Q: The target is the molybdopterin synthase sulfur carrier subunit: MMKVLFFASYREQLNCNELMLSADEQPATLSELRKQLSEKGDDWREVMEDGRTLVAVNQAMTRRDAELKDGDEVAFFPPVTGG

The starting binder is a nanobody: QVQLVESGGGLVQAGGSLRLSCAASGRTDGLKITAWFRQAPGKEREFVAAVVGKDYPLYADSVKGRFTISRDNAKNTVFLQMNSLKPEDTAVYYCAAPTSDGDLLDSDAYAYWGQGTQVTVSS

Predicted starting complex, target first:
């Protein structure tokens, strides 16, 4: 399972605190994950296509694309204190 | 207004440990993020770690696995436990809190800063 977390205002905007992705749902990279999530609706697209969205993989902040594997945790944050 | 006070810095040999504290006072009821930055001589401030919301930790890749950030909710205090210290960790460490939108990793997004505490790691 891969866990995807949303914090601050994203929880309300997406009406989602977390997703669990099974093996056949798991993208191979952060870029693919963002694209997959953006297809869930207009609110999701707004968040995932925003260049200011902050991302952490396994609690480490990243500014670059990254490979993802089973068991990883990805967290999305709005820029400082949501808004 | 928020006031931040760091403590716990010092001189330590490589491989050693230090625990930094950041005590927050004043109007703290809206603080959702408390972060640590560090600045080595001749370099810009760089992100080290943050706690988001109640207790979700975030780390720079260079410290992940060696540093642990935590919050004592009862005392408005954030701790940075630094283990396996390296000479490259030598810097002034600053506690910070934001007031505006911006990149969590960008020091310009933070308005409240402590005075800094020196950490020196000798070989």
């Amino acid at each position: 399972m891969m866990k995807v977390l949303f914090f601050a205002s994203y929880r309300e905007q997406l009406n989602c605190n977390e997703l669990m992705l099974s093996a056949d749902e798991q993208p191979a990279t952060l870029s693919e994950l963002r694209k997959q999530l953006s297809e869930k609706g207009d609110d999701w697209r707004e968040v995932m296509e925003d260049g200011r969205t902050l991302v952490a993989v396994n609690q480490a902040m990243t500014r670059r694309d990254a490979e993802l594997k089973d068991g990883d945790e990805v967290a999305f944050f709005p820029p400082v204190t949501g808004g | 207004q928020v006031q931040l006070v760091e403590s716990g810095g010092g001189l330590v040999q490589a491989g050693g440990s230090l625990r930094l504290s950041c005590a927050a006072s004043g109007r703290t009821d809206g603080l959702k993020i408390t972060a640590w930055f560090r600045q080595a001589p001749g370099k810009e401030r760089e992100f080290v770690a943050a706690v988001v919301g109640k207790d979700y930790p975030l780390y720079a890749d260079s410290v992940k696995g060696r540093f642990t950030i935590s919050r004592d909710n009862a005392k408005n205090t954030v701790f940075l436990q630094m283990n396996s210290l390296k000479p490259e960790d030598t810097a002034v460490y600053y506690c910070a809190a934001p007031t505006s939108d911006g990149d969590l990793l960008d020091s310009d997004a933070y308005a409240y800063w402590g005075q800094g505490t020196q950490v020196t790691v000798s070989s």

Where do they meet?

A: Numbering each chain sequentially, the binder's CDR2 lies across target strands bearing Leu5, Phe7, Ala75 and Phe77, and pairs with the backbone of target Gln59 and Met61. CDR3 reaches target Leu54 and Val80. All structures and effects on binding here are computed, not measured.

Q: What does p.Tyr56Lys/p.Leu58Ile/p.Pro98Ile/p.Asp103Glu do to the binder?

A: Tyr56 covers target Leu5, Phe7, Ala75 and Phe77 and hydrogen-bonds to Glu73. Leu58 touches target Gln59, Met61 and Phe77, Pro98 meets target Val80, and Asp103 salt-bridges target Arg63. The mutant is predicted to bind more weakly than the start. Its placement is uncertain, though losing the aromatic ring is a plausible cause.

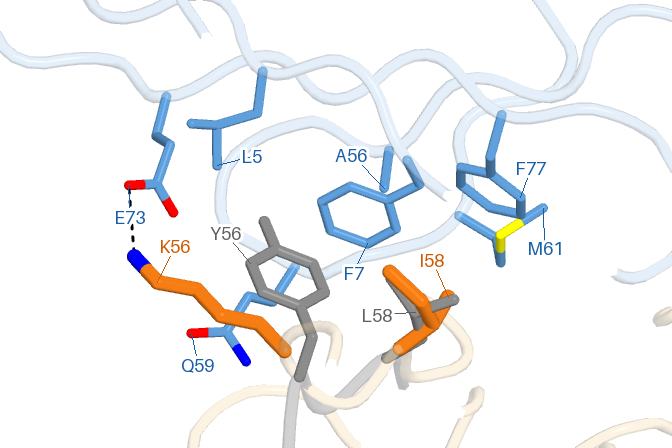
Substitutions p.Tyr56Lys/p.Leu58Ile, with old side chains gray, new ones orange, and target residues including Phe7, Met61 and Phe77 blue. Each close-up shows one of several predicted models, with close polar atoms joined by dashes; some don't hold up in repeat predictions, and the text doesn't count them.

Q: And p.Val52Lys/p.Pro57His/p.Leu58Phe/p.Pro98Tyr?

A: Besides changing Leu58 and Pro98, this replaces Val52, on target Phe77, and Pro57, on target Gln59. It is expected to reduce affinity greatly. No reliable pose emerges; charge and bulk may fit poorly against this hydrophobic patch.

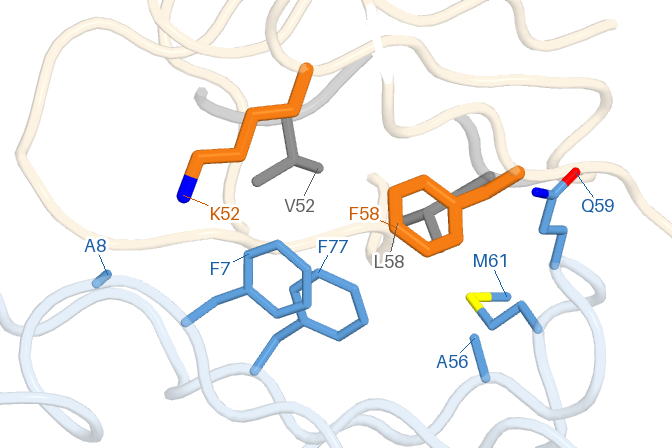
Substitutions p.Val52Lys/p.Leu58Phe near target Phe7, Met61 and Phe77.

Q: What about p.Pro57Ile/p.Leu58Lys/p.Pro98Tyr/p.Ser100Leu?

A: Three of those contact residues change again, along with Ser100, which grazes target Val80. The mutant scores far below the start. Its contacts are unresolved, but lysine beside target Met61 and Phe77 could be costly.

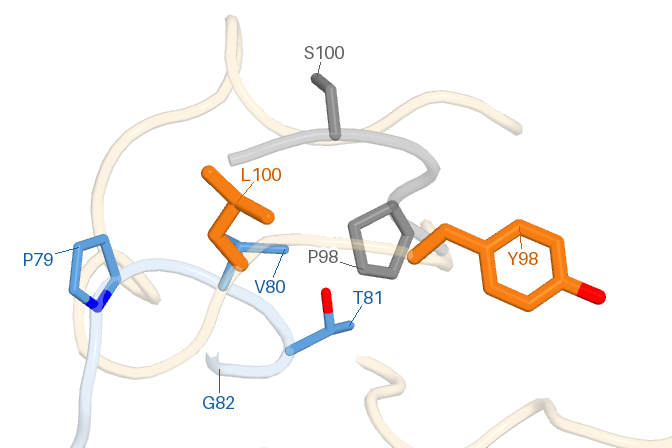
Substitutions p.Pro98Tyr/p.Ser100Leu, laid onto the earlier pose, near target Pro79, Val80 and Thr81.

Q: What happens with p.Tyr56Met alone?

A: This removes the ring spanning the target strands and the hydrogen bond to target Glu73. It is predicted to impair binding, and leaves no dependable pose. Hydrophobicity alone apparently cannot replace tyrosine's flat face and hydroxyl.

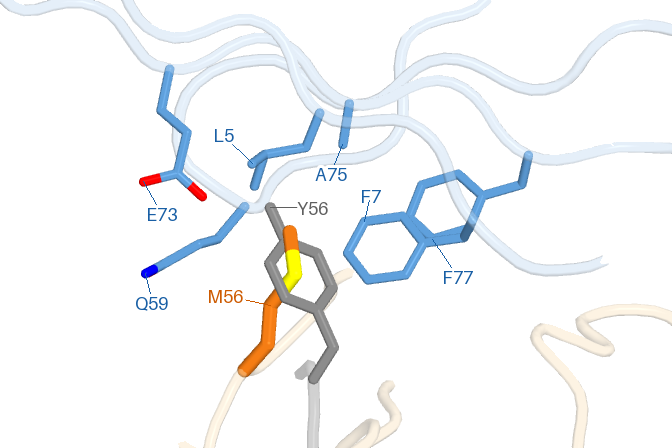
Substitution p.Tyr56Met near target Leu5, Phe7 and Glu73.

Q: How does p.Leu58Arg/p.Tyr59Phe/p.Asp101Ser fare?

A: Leu58 rests on target Met61 and Phe77, Tyr59 makes the backbone pairing, and Asp101 brushes target Pro79 and Val80. This is expected to be a much weaker binder. It cannot be placed confidently; arginine on a nonpolar surface is one suspect.

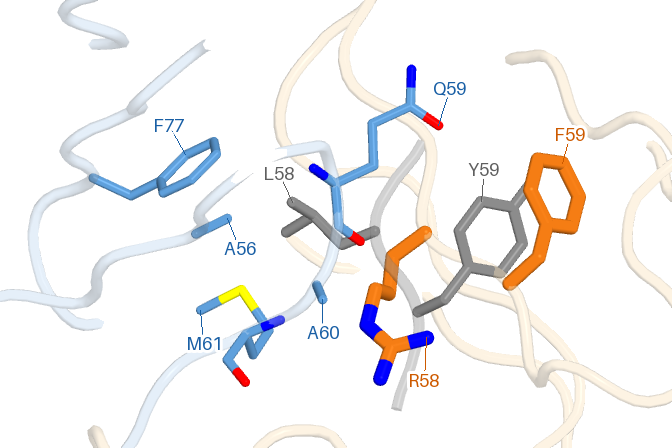
Substitutions p.Leu58Arg/p.Tyr59Phe near target Gln59, Met61 and Phe77.

Q: And p.Leu105Trp?

A: Leu105, in CDR3, lies against target Met61 and Arg63. The mutant scores about level with the start, which remains the working design. Tryptophan keeps both contacts, and the binder's framework Lys64 gains a hydrogen bond to the backbone of target Asn58, to no evident benefit.

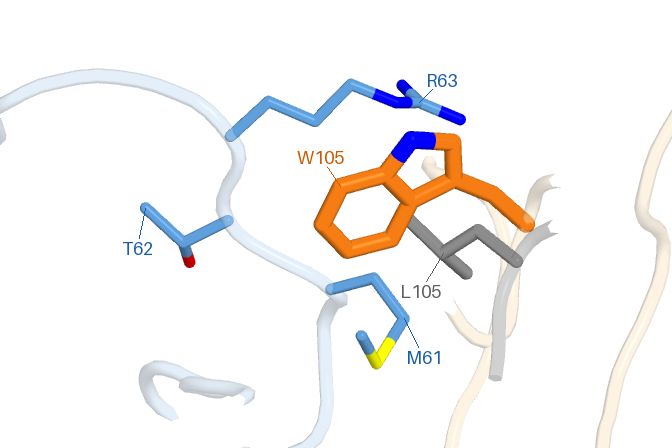
Substitution p.Leu105Trp near target Met61, Thr62 and Arg63.

Q: What about p.Gly53Asp?

A: Gly53, in CDR2, has no stable target contact. The substitution is expected to enhance affinity and enters the working design. Aspartate forms a salt bridge with Arg11 on a target helix, which probably explains the gain: it adds a charge pair without sacrificing an existing side chain.

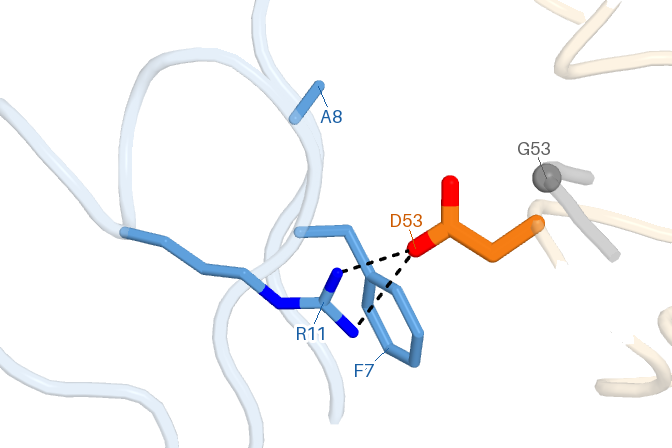
Substitution p.Gly53Asp near target Phe7, Ala8 and Arg11.

Q: What does p.Thr34Ile/p.Leu58Val/p.Gly102Val/p.Asp103Asn do?

A: Thr34, in CDR1, makes no lasting contact. Leu58 now touches target Met61 and Phe77, Gly102 skims target Pro78 to Val80, and Asp103 meets target Leu54. The mutant is predicted to bind more tightly, and all four substitutions are kept. Val58 and Asn103 retain those contacts, Val102 grazes target Pro78, and Ile34 stays uninvolved. Binder Leu105 replaces Leu104 on target Leu54. The shorter Val58 may fit better, but this mutant doesn't isolate it.

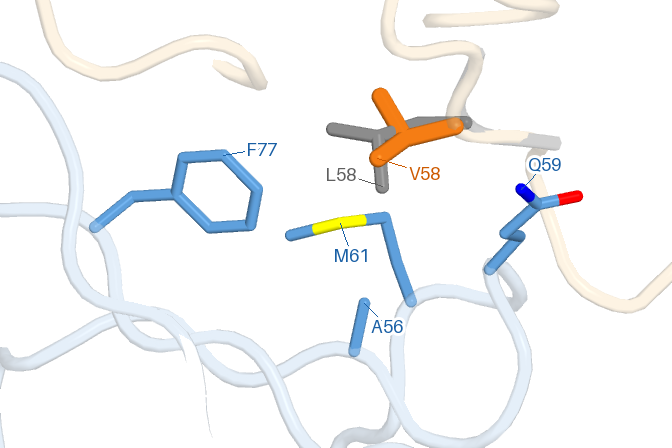
Substitution p.Leu58Val near target Ala56, Met61 and Phe77.

Q: And p.Gly30Ser/p.Leu104Phe/p.Ala109Asp?

A: Gly30 has no regular partner, Leu104 touches target Phe77, and Ala109 just reaches target Val80. The set is predicted to improve binding and is carried forward. Phe104 spans target Leu54, Met61 and Phe77, while Ser30 and Asp109 hold no contacts. Binder Asp101 gains target Val80, and binder Val52 loses target Phe7. Broader hydrophobic coverage by the ring is a plausible but unproven explanation.

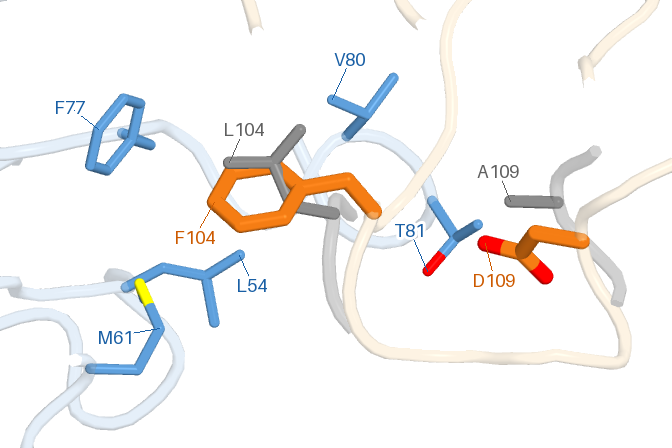
Substitutions p.Leu104Phe/p.Ala109Asp near target Leu54, Met61, Phe77 and Val80.

Q: How about p.Tyr56Pro/p.Pro57Thr/p.Tyr59His/p.Val102Tyr?

A: Tyr56 covers the target strands and, like Pro57 and Tyr59, touches target Gln59; Val102 brushes target Val80. The mutant scores far below the working design, with no trustworthy pose. Proline removes the aromatic ring and may also distort CDR2.

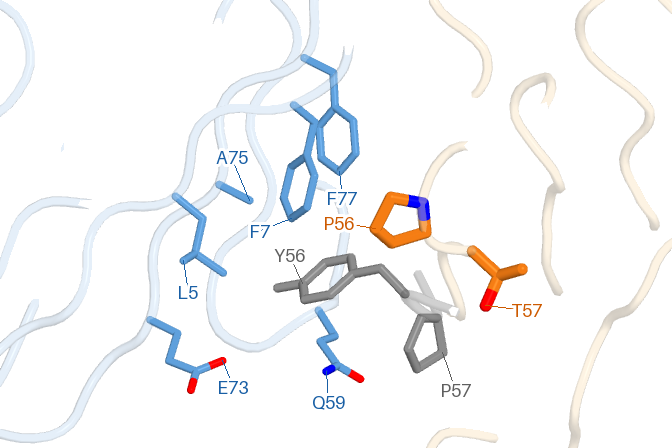
Substitutions p.Tyr56Pro/p.Pro57Thr near target Phe7, Gln59 and Glu73.

Q: What does the reversion p.Val58Leu do?

A: Val58 sits on target Met61 and Phe77. Restoring leucine is expected to reduce affinity sharply. It keeps both contacts and adds target Gln59, but binder Tyr59 stops packing against that glutamine, and binder Asp101 leaves target Val80. In this background, the longer side chain seems to disturb neighbouring packing.

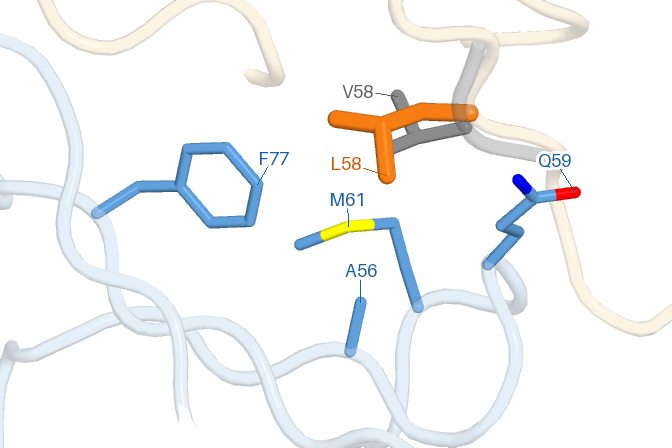
Substitution p.Val58Leu near target Gln59, Met61 and Phe77.

Q: And p.Asp29Ser/p.Asp55Asn/p.Pro98Ala/p.Val102Ile?

A: Of these, only Val102 touches the target, lightly, at Val80. The mutant is expected to be a stronger binder and becomes the working design. None of the new residues makes a persistent contact, while binder Asp101 moves from target Val80 to Ala8. The contacts don't explain the gain.

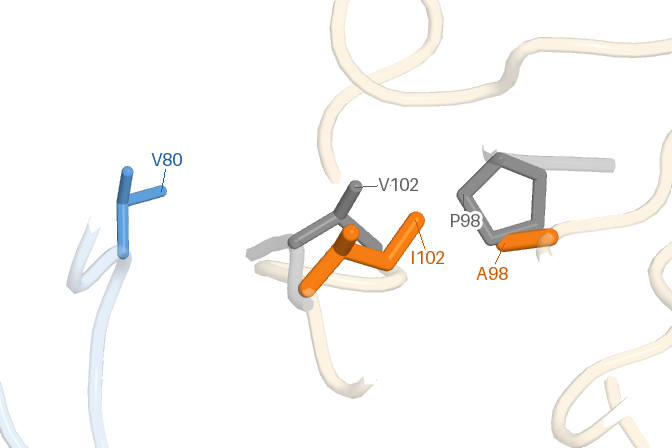
Substitutions p.Pro98Ala/p.Val102Ile near target Val80.

Q: What about p.Tyr56Asn/p.Tyr59Lys/p.Asn103Leu/p.Phe104Leu?

A: The tyrosines hold the target strands and Gln59 loop, Asn103 grazes target Leu54 and Val80, and Phe104 covers target Leu54, Met61 and Phe77. The mutant is predicted to bind far more weakly. The pose shifts: Asn56 touches only target Phe7, Lys59 keeps the backbone pairing, and Leu103 takes over Phe104's patch, leaving Leu104 skimming target Val80. Losing aromatic coverage probably contributes.

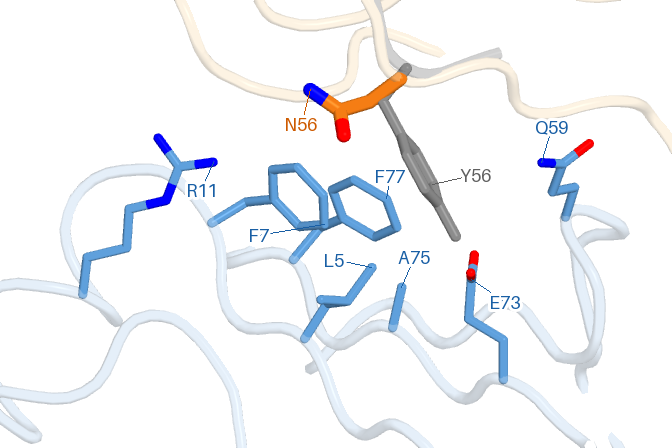
Substitution p.Tyr56Asn near target Leu5, Phe7, Glu73 and Phe77.

Q: How does p.Val52Gly/p.Tyr56Met/p.Pro57Tyr fare?

A: Val52 meets target Phe77, Tyr56 the strands, and Pro57 target Gln59. Replacing them is predicted to impair binding severely. No clear pose results; methionine is already unfavorable alone, and glycine may strip away more packing.

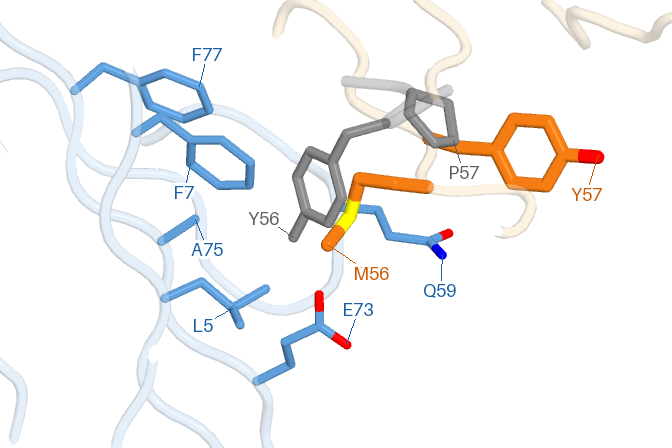
Substitutions p.Tyr56Met/p.Pro57Tyr near target Phe7, Gln59 and Phe77.

Q: And p.Ile34Thr/p.Val58Leu/p.Asn103Asp/p.Phe104Leu?

A: Val58 and Phe104 share target Met61 and Phe77, Asn103 brushes target Leu54, and Ile34 lacks a partner. These reversions together score far below the working design. Yet contacts change little: Leu58 adds target Gln59, Asp103 rests on target Leu54, and Leu104 keeps phenylalanine's partners. Leu58, harmful alone, could account for much of the loss.

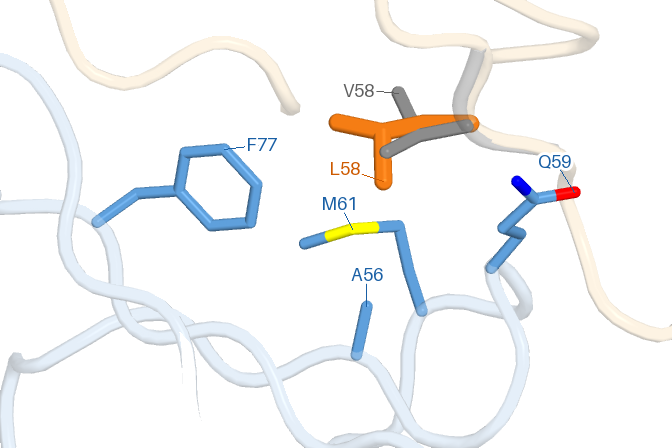
Substitution p.Val58Leu beside target Ala56, Gln59, Met61 and Phe77.

Q: What does p.Tyr56Arg/p.Tyr59Glu/p.Asn103Gly do?

A: It puts charges where the tyrosines meet the target strands and Gln59, and removes a side chain grazing target Leu54. The mutant is expected to be a far weaker binder. Its pose is uncertain, but arginine probably suits the largely nonpolar strand surface poorly, despite target Glu73 nearby.

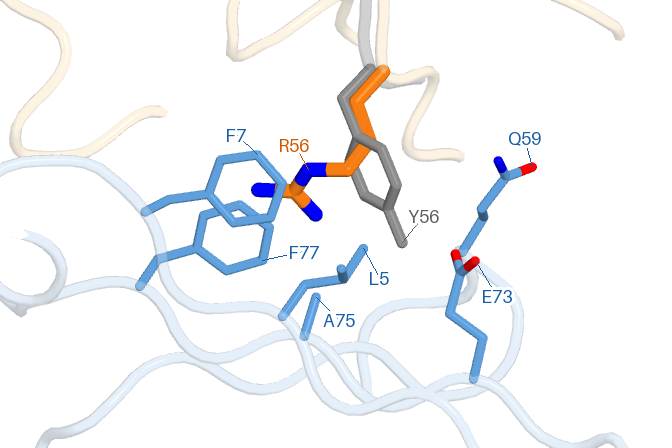
Substitution p.Tyr56Arg, laid onto the earlier pose, near target Phe7, Glu73 and Phe77.

Q: How about p.Asp53Lys/p.Tyr59Ile/p.Asp101Met?

A: Asp53 touches target Phe7 and pairs with Arg11, Tyr59 lies along target Gln59, and Asp101 meets target Ala8. The set is expected to reduce affinity greatly. Ile59 keeps the backbone bonds but loses the packing, Met101 retains its contact, and Lys53 puts a positive charge beside target Arg11. Repulsion replacing attraction is the likeliest cause, though it isn't isolated.

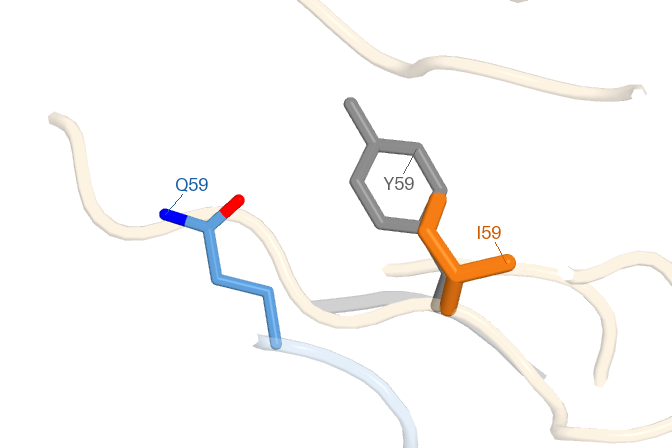
Substitution p.Tyr59Ile near target Gln59.

Q: Which design comes out best?

A: The working design completed by p.Asp29Ser/p.Asp55Asn/p.Pro98Ala/p.Val102Ile, which has a confidently modelled interface and is predicted to bind far more tightly than the start: QVQLVESGGGLVQAGGSLRLSCAASGRTSSLKIIAWFRQAPGKEREFVAAVVDKNYPVYADSVKGRFTISRDNAKNTVFLQMNSLKPEDTAVYYCAAATSDINFLDSDDYAYWGQGTQVTVSS

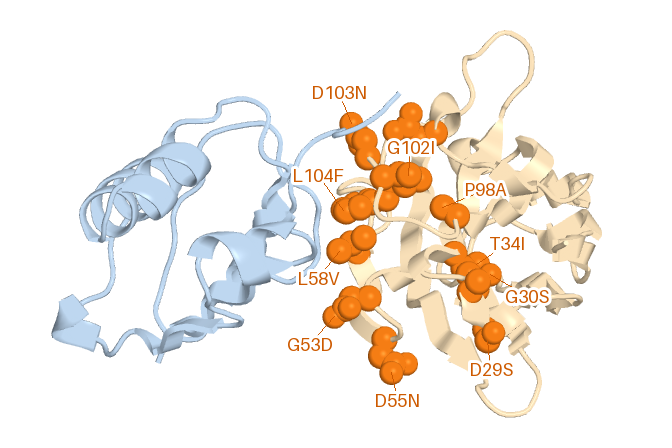
The final complex, with the target pale blue, the binder pale orange, and side chains that differ from the start as orange spheres.

Q: What does this target want from a binder?

A: The predictions favor tyrosine at binder position 56, covering the strands and hydrogen-bonding to target Glu73; aspartate at 53, facing target Arg11; and compact valine at 58, on target Met61 and Phe77. Phenylalanine at 104 appears to suit the same patch, although it only changes alongside other residues. Binder Val52, Pro57 and Leu105 add packing, while Tyr59 pairs backbones with the target loop. The predictions argue against replacing Tyr56 or enlarging Val58 and, less directly, against positive charge at binder positions 52, 53 and 58.